Shaping a minibinder for a Sphingomonas DUF3052 protein

A tryptophan on a strand, with a proline-bearing loop just beyond it, marks the binding site on this DUF3052 domain-containing protein from Sphingomonas. Facing it is a helical minibinder of 84 residues. Every structure and outcome here is a computed prediction, with no laboratory measurement behind it.

The target sequence is: MTMAYSGTSLAETLGLKPGIRCWFHNMPENVRAAIDPEGLSVEEQPTASDGLQCAHLFVTERDRLAREMAALRPLLATNGFIWVSWPQPGATMTTDLSLDIVRDVVRPAGLLESGLCAVDAEWSALKLVNRKD

The starting binder is: SDELKEEIREYIRQVKELNYGEEAEGPLVEILYKVMYNPGFDPELKKRAREVWKKMMAVLGKDPEKFRELVKEYIRIVEEILNA

Predicted complex (target, then binder):
């Protein structure tokens, strides 16, 4: 018997699981509520530090994204991943970012693009992982 | 341009191969950006596609069958944009 069922949760899509060592930067309150990191028992770090398994950046400006990626890249664990989120077309926020611009800005980090999703109607997200492993 | 339209059609093929499901989210975001950031596409059709996109996001992860129905509607509008 398959009654009503939900699809893949946002937390699952973002690769969050119990015990994952993670850092969230500028995460909107509604996104945080949808993920429920406390209920999921992630190991959320108050500041970015060496050995992050997951980082999720929310940015609206290209120069800010470039600086944050440069700072974050050396802290990423070998098997870790970074999600970069920026506003969707027609979102309520002003931005100078688009998918192609995000790809251009993050390229110097030398990470591989591993996934692309929508966080909600306001934010897109691009997943970046280490080149090897 | 014809090259852009072919890129969008390739992503549409991927959405169809995934049966318009949530697994096609990546191709769907690709389509969204390629359509919405091209000033040459019909603005009224772009507006309609964006309205359907918002409905898709409201049910994403909550109602897979409704999501699939909305994705079909979204793709139909995008195809209309490409053929205008």

Each mutant makes one replacement in the working design, the best binder so far, and is compared with it. Replaced residues always belong to the binder, and the partners they touch belong to the target.

The binder's Tyr33, on helix 2, lies against Trp86, Pro89, Ser98, Leu99 and Ser124, and hydrogen-bonds to Trp86, Ser124 and the Pro87 backbone. Does Tyr33Phe leave affinity intact? No, predicted affinity drops sharply. The ring keeps its neighbours, but those hydrogen bonds vanish with the hydroxyl, as does one from binder Glu25 to Ala118. This design seems to depend on them.

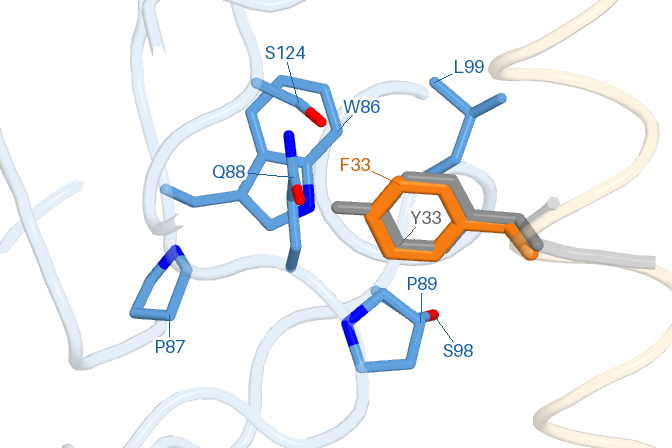
Tyr33Phe beside Trp86, Pro87 and Ser124, with the old side chain gray, the new one orange and target residues blue. In every panel, a dashed line is a polar contact in that particular model; a bond that most other predictions lack is treated as absent in the text.

Glu30, on helix 2, forms a salt bridge with Arg103, touches Leu116 and sits near the like-charged Glu113. What would you expect from Glu30Lys? Expect much weaker binding. The mutant cannot be placed reliably on the target, probably because reversing the charge turns attraction to Arg103 into repulsion.

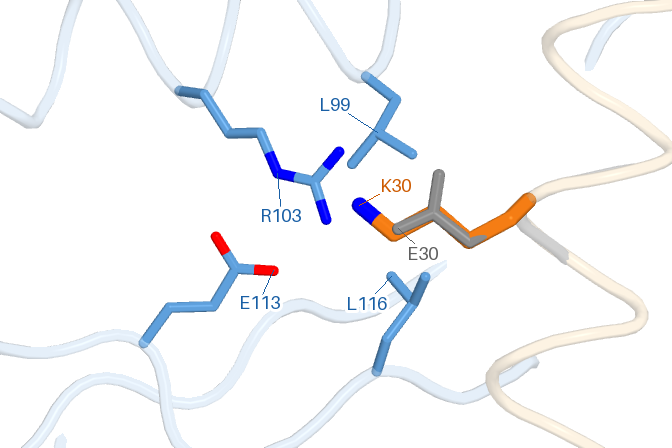
Glu30Lys laid onto the earlier design's pose, near Arg103, Glu113 and Leu116.

Glu65, on helix 4, only grazes Tyr5. What does Glu65Lys do to affinity? It leaves predicted affinity about unchanged. The lysine finds no lasting partner, and binder Pro64 loses touch with Tyr5, suggesting that this edge contributes little.

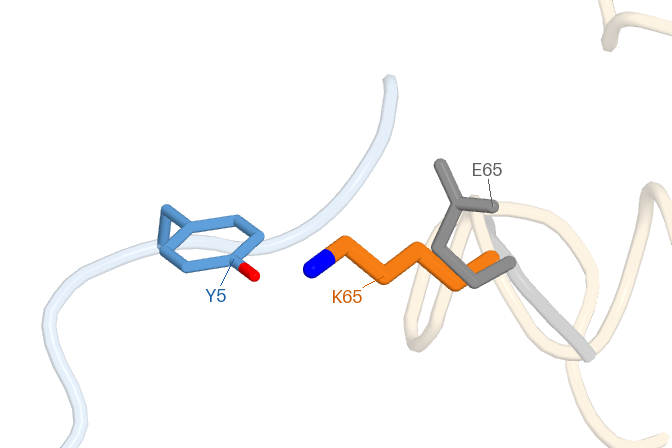
Glu65Lys near the target's Tyr5.

Tyr37, on helix 2, rests against Pro89 and Ser98. Does affinity survive Tyr37Glu? Yes, and it is predicted to increase. Glutamate keeps only the Pro89 contact, so the contacts do not explain the gain, though a polar group may suit this rim position. Glu37 joins the working design.

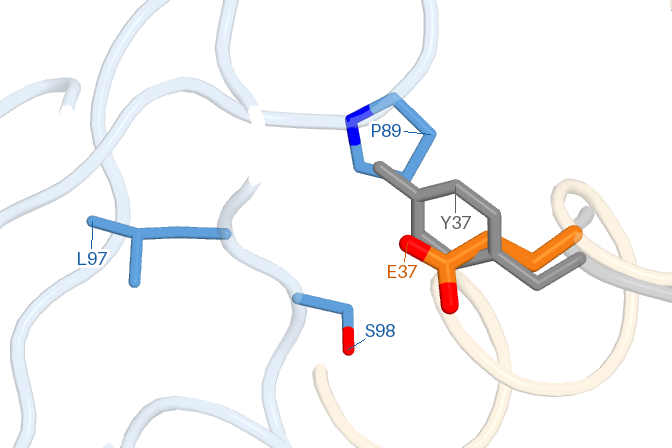
Tyr37Glu beside Pro89, Leu97 and Ser98.

With Glu37 present, Tyr33 still hydrogen-bonds to Trp86, Ser124 and the Pro87 backbone. What would you expect from Tyr33Phe here? Expect far weaker binding. The ring trades Ser98 for Gln88 and loses its hydrogen bonds, while binder Glu22 releases the Thr8 backbone. New contacts from binder Glu37 to Ser98 and Arg50 to Gln88 apparently cannot compensate.

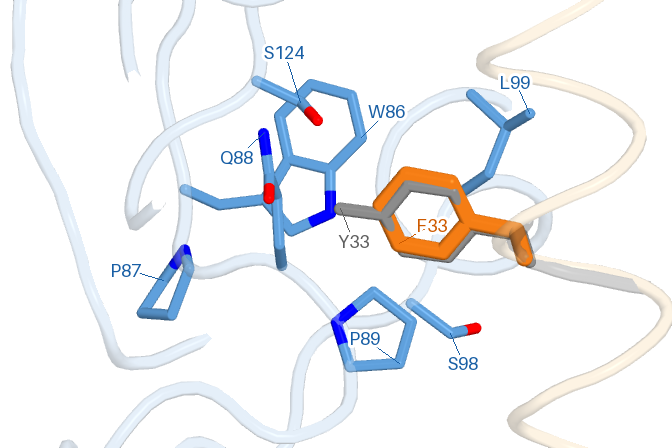
Tyr33Phe among Trp86, Gln88, Pro89 and Ser124.

Glu25, on helix 2, touches Cys117 and hydrogen-bonds to the Ala118 backbone. How does Glu25Tyr affect affinity? It lowers predicted affinity greatly. Tyrosine lies against Gln88, Cys117 and Ala118 and hydrogen-bonds to Gln88 and Ser124, but the binder shifts. The Ala118 hydrogen bond goes, along with binder contacts from Glu22 to Thr8, Val29 to Cys117 and Leu32 to Gln88. The ring probably fits only by displacing the helix.

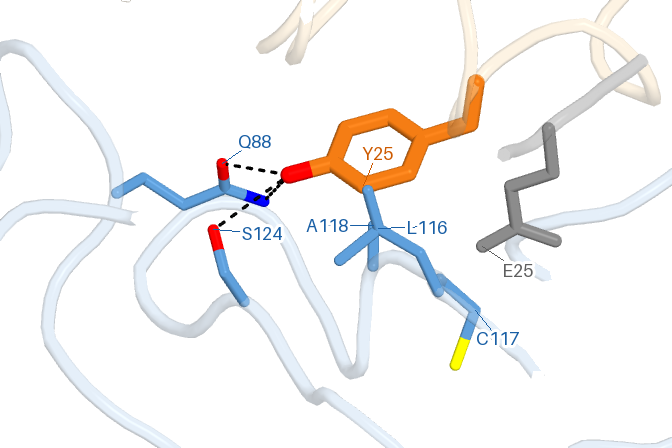
Glu25Tyr near Gln88, Cys117, Ala118 and Ser124.

Gly26, on helix 2, just brushes Leu116. Does Gly26Ser leave affinity intact? Yes, predicted affinity holds about level. Serine settles against Leu116, so there seems to be room for a small side chain, though little reward.

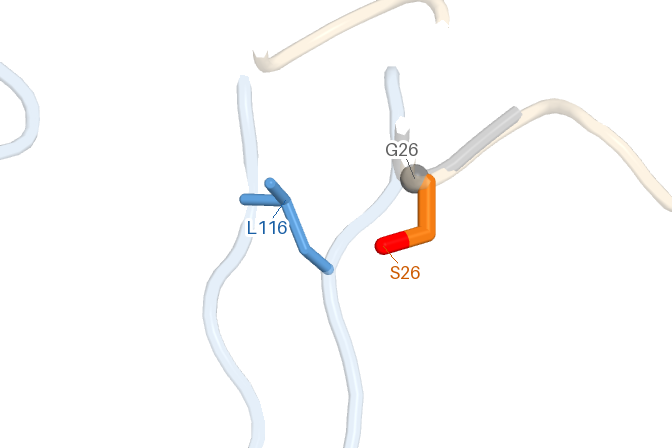
Gly26Ser beside the target's Leu116.

The working design still has Gly26 skimming Leu116. What would you expect from Gly26Phe? Expect much weaker binding. No dependable bound arrangement emerges. A gap that admits serine is probably too narrow for an aromatic ring.

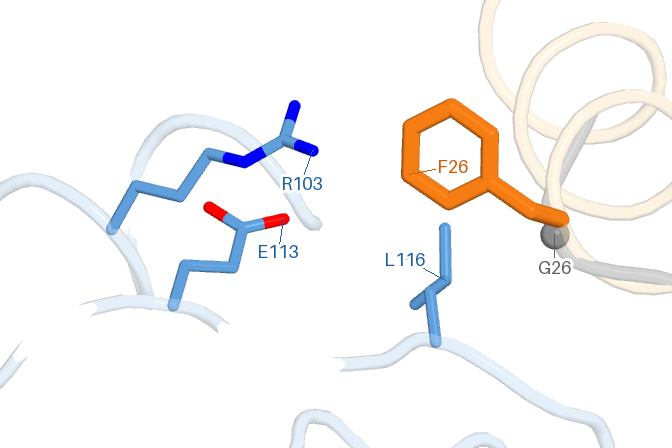
Gly26Phe with Arg103, Glu113 and Leu116.

Glu25 remains against Cys117, hydrogen-bonded to the Ala118 backbone. What does Glu25Gln do to affinity? It raises predicted affinity. Glutamine keeps both contacts, and binder Gly26 gains a backbone-to-backbone hydrogen bond with Leu116, although binder Glu37 eases away from Pro89. A neutral amide of glutamate's size may let the helix sit closer to this strand. Gln25 is carried forward.

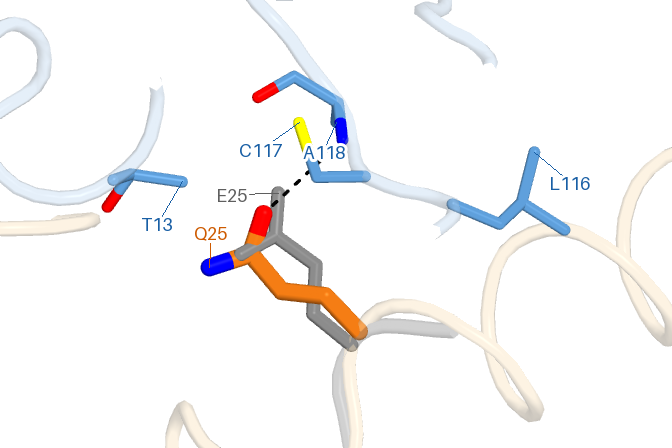
Glu25Gln near Leu116, Cys117 and Ala118.

Trp53, on helix 3, leans on Gln88 and hydrogen-bonds to it. Is affinity preserved with Trp53Phe? No, it falls steeply in the prediction. Phenylalanine touches Ala118 instead; binder Lys54 reaches Ala121, and binder Glu30 leaves Leu99. Engaging Gln88 likely takes the larger indole ring and its NH donor.

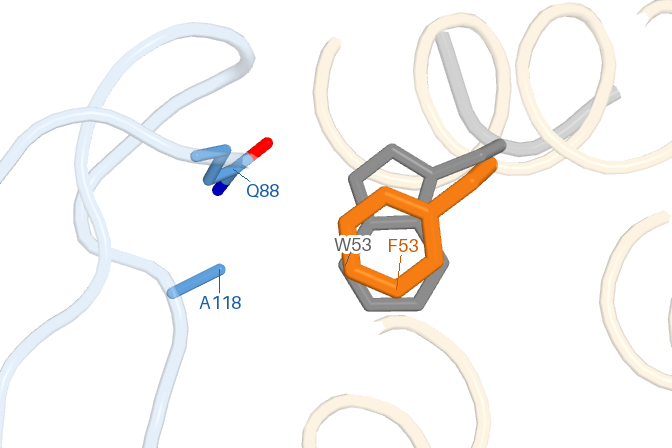
Trp53Phe with the target's Gln88 and Ala118.

Lys62, in a binder loop, has only glancing contact with Tyr5, Ser6 and Gly7. What would you expect from Lys62Pro? Expect roughly unchanged binding. Proline grazes just Ser6, and binder Glu22 gains a hydrogen bond to Thr8. This loop position is probably too peripheral to matter much.

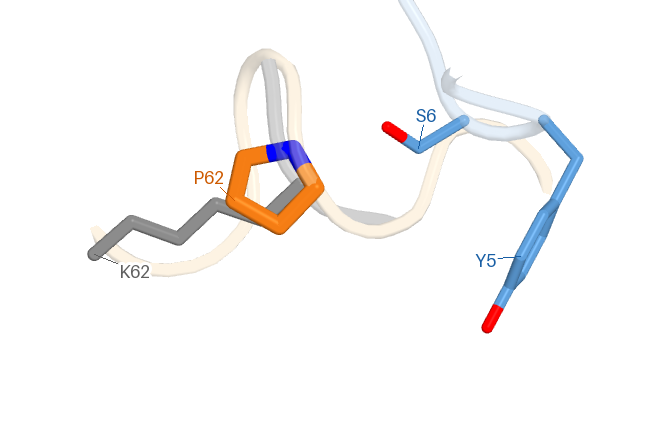
Lys62Pro near Tyr5 and Ser6.

Glu37 now sits at the fringe of Pro89 and Ser98. What does Glu37Val do to affinity? It lowers predicted affinity. Valine merely skims Pro89, so contacts say little about why. Glutamate has outdone both tyrosine and valine, which may reflect a taste for polarity here; valine also suits helices less well.

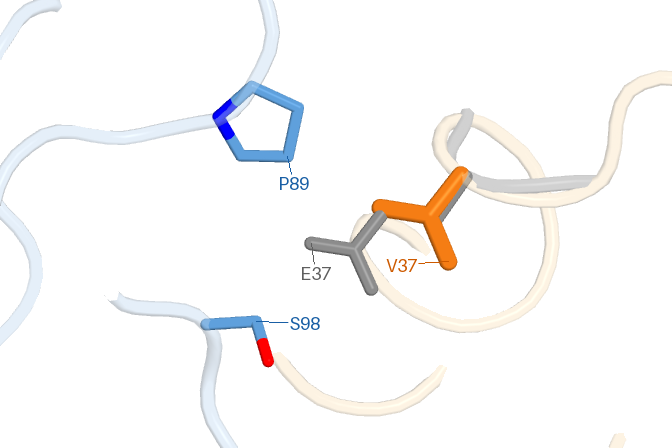
Glu37Val near Pro89 and Ser98.

Leu32, on helix 2, nestles against Gln88 and Pro89. Does Leu32Ile leave affinity intact? No, predicted affinity drops. Isoleucine keeps Pro89 but loses Gln88. The two side chains are equal in size, so branching nearer the backbone probably spoils the fit.

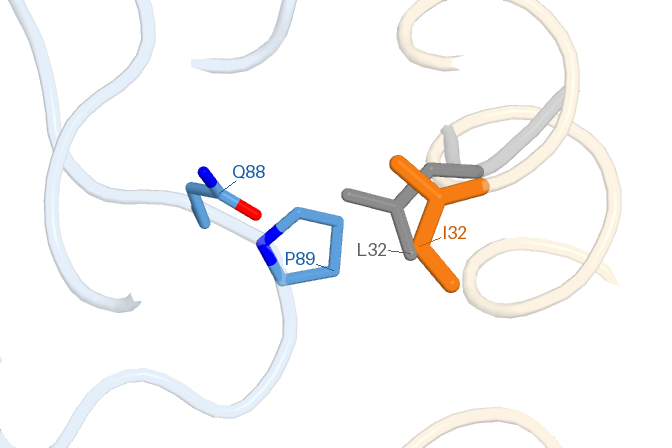
Leu32Ile beside Gln88 and Pro89.

Met36, a turn further along, also touches Pro89. What would you expect from Met36Gln? Expect about the same binding. Glutamine retains that contact, though binder Tyr33 loses Ser98. Length seems to count for more here than hydrophobicity.

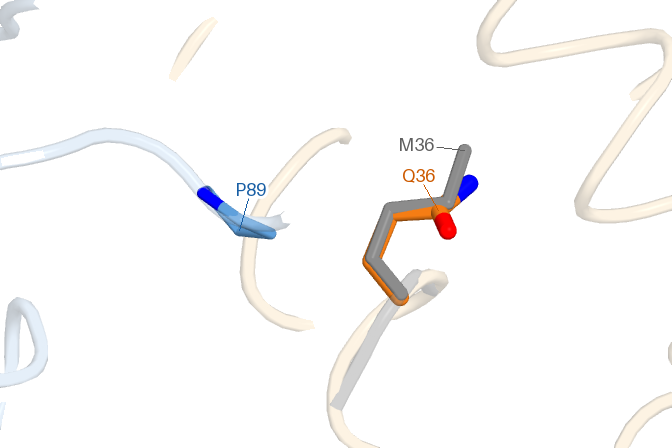
Met36Gln beside the target's Pro89.

Met57, on helix 3, lies across Ala118, Asp120 and Ala121. How does Met57Lys affect affinity? It lowers predicted affinity severely, and the binder's placement becomes uncertain. Even with Asp120 nearby, pressing a charge against the two alanines is probably too costly.

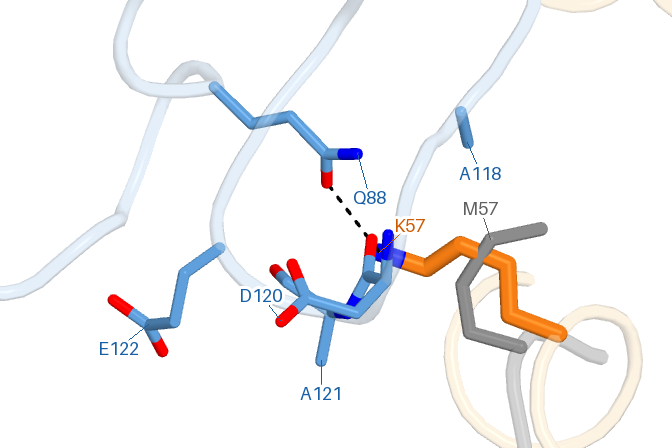
Met57Lys with Ala118, Asp120 and Ala121.

With both Gln25 and Glu37 present, Tyr33 hydrogen-bonds to Trp86, Ser124 and the Pro87 backbone. Does Tyr33Phe leave affinity intact in this setting? Yes, predicted affinity is about the same. The hydrogen bonds disappear, the ring trades Ser98 for Gln88, and binder Glu30 leaves Leu99. The contacts do not explain the new tolerance, but Gln25 is the only change since this replacement last proved costly, so it may steady the helix enough to spare the hydroxyl. The working design keeps Tyr33.

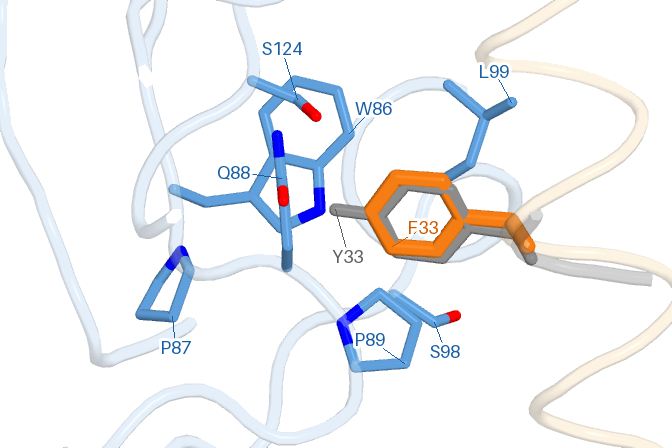
Tyr33Phe among Trp86, Pro87, Pro89, Leu99 and Ser124.

The best design carries Tyr37Glu and Glu25Gln. It is predicted to bind far better than the start, and its interface is modelled with confidence.

Its sequence is: SDELKEEIREYIRQVKELNYGEEAQGPLVEILYKVMENPGFDPELKKRAREVWKKMMAVLGKDPEKFRELVKEYIRIVEEILNA

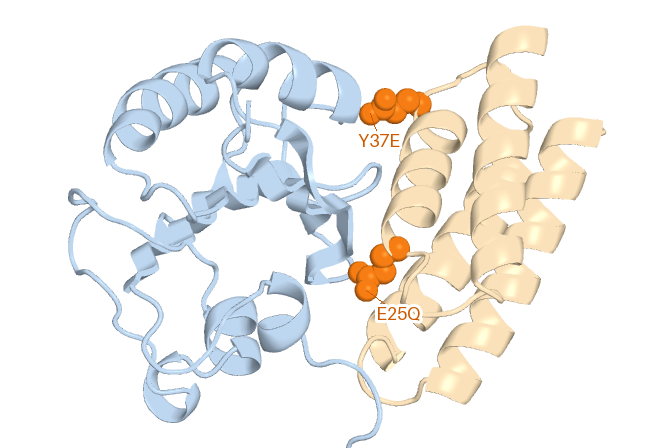
The final complex, with the target pale blue, the binder pale orange and side chains that differ from the start as orange spheres.

The predictions favor a binder whose helix 2 lies close along the target's Leu116 to Ala118 strand, with glutamine at binder position 25 and glycine or serine at 26. Binder Val29 also contacts that strand, though no mutant tests it. They favor glutamate at 30 facing Arg103, leucine at 32 against Gln88 and Pro89, and an aromatic ring at 33 beside Trp86. Tyrosine is the safer ring, since phenylalanine matches it only once Gln25 is present. On helix 3, they favor tryptophan at 53 for Gln88 and methionine at 57 over Ala118 and Ala121.

At the binder's rim, glutamate is preferred at 37, while 36, 62 and 65 tolerate the replacements tried. The predictions argue against bulky rings at 25 or 26, positive charge at 30 or 57, a smaller ring at 53, and side chains that branch close to the backbone at 32 or 37.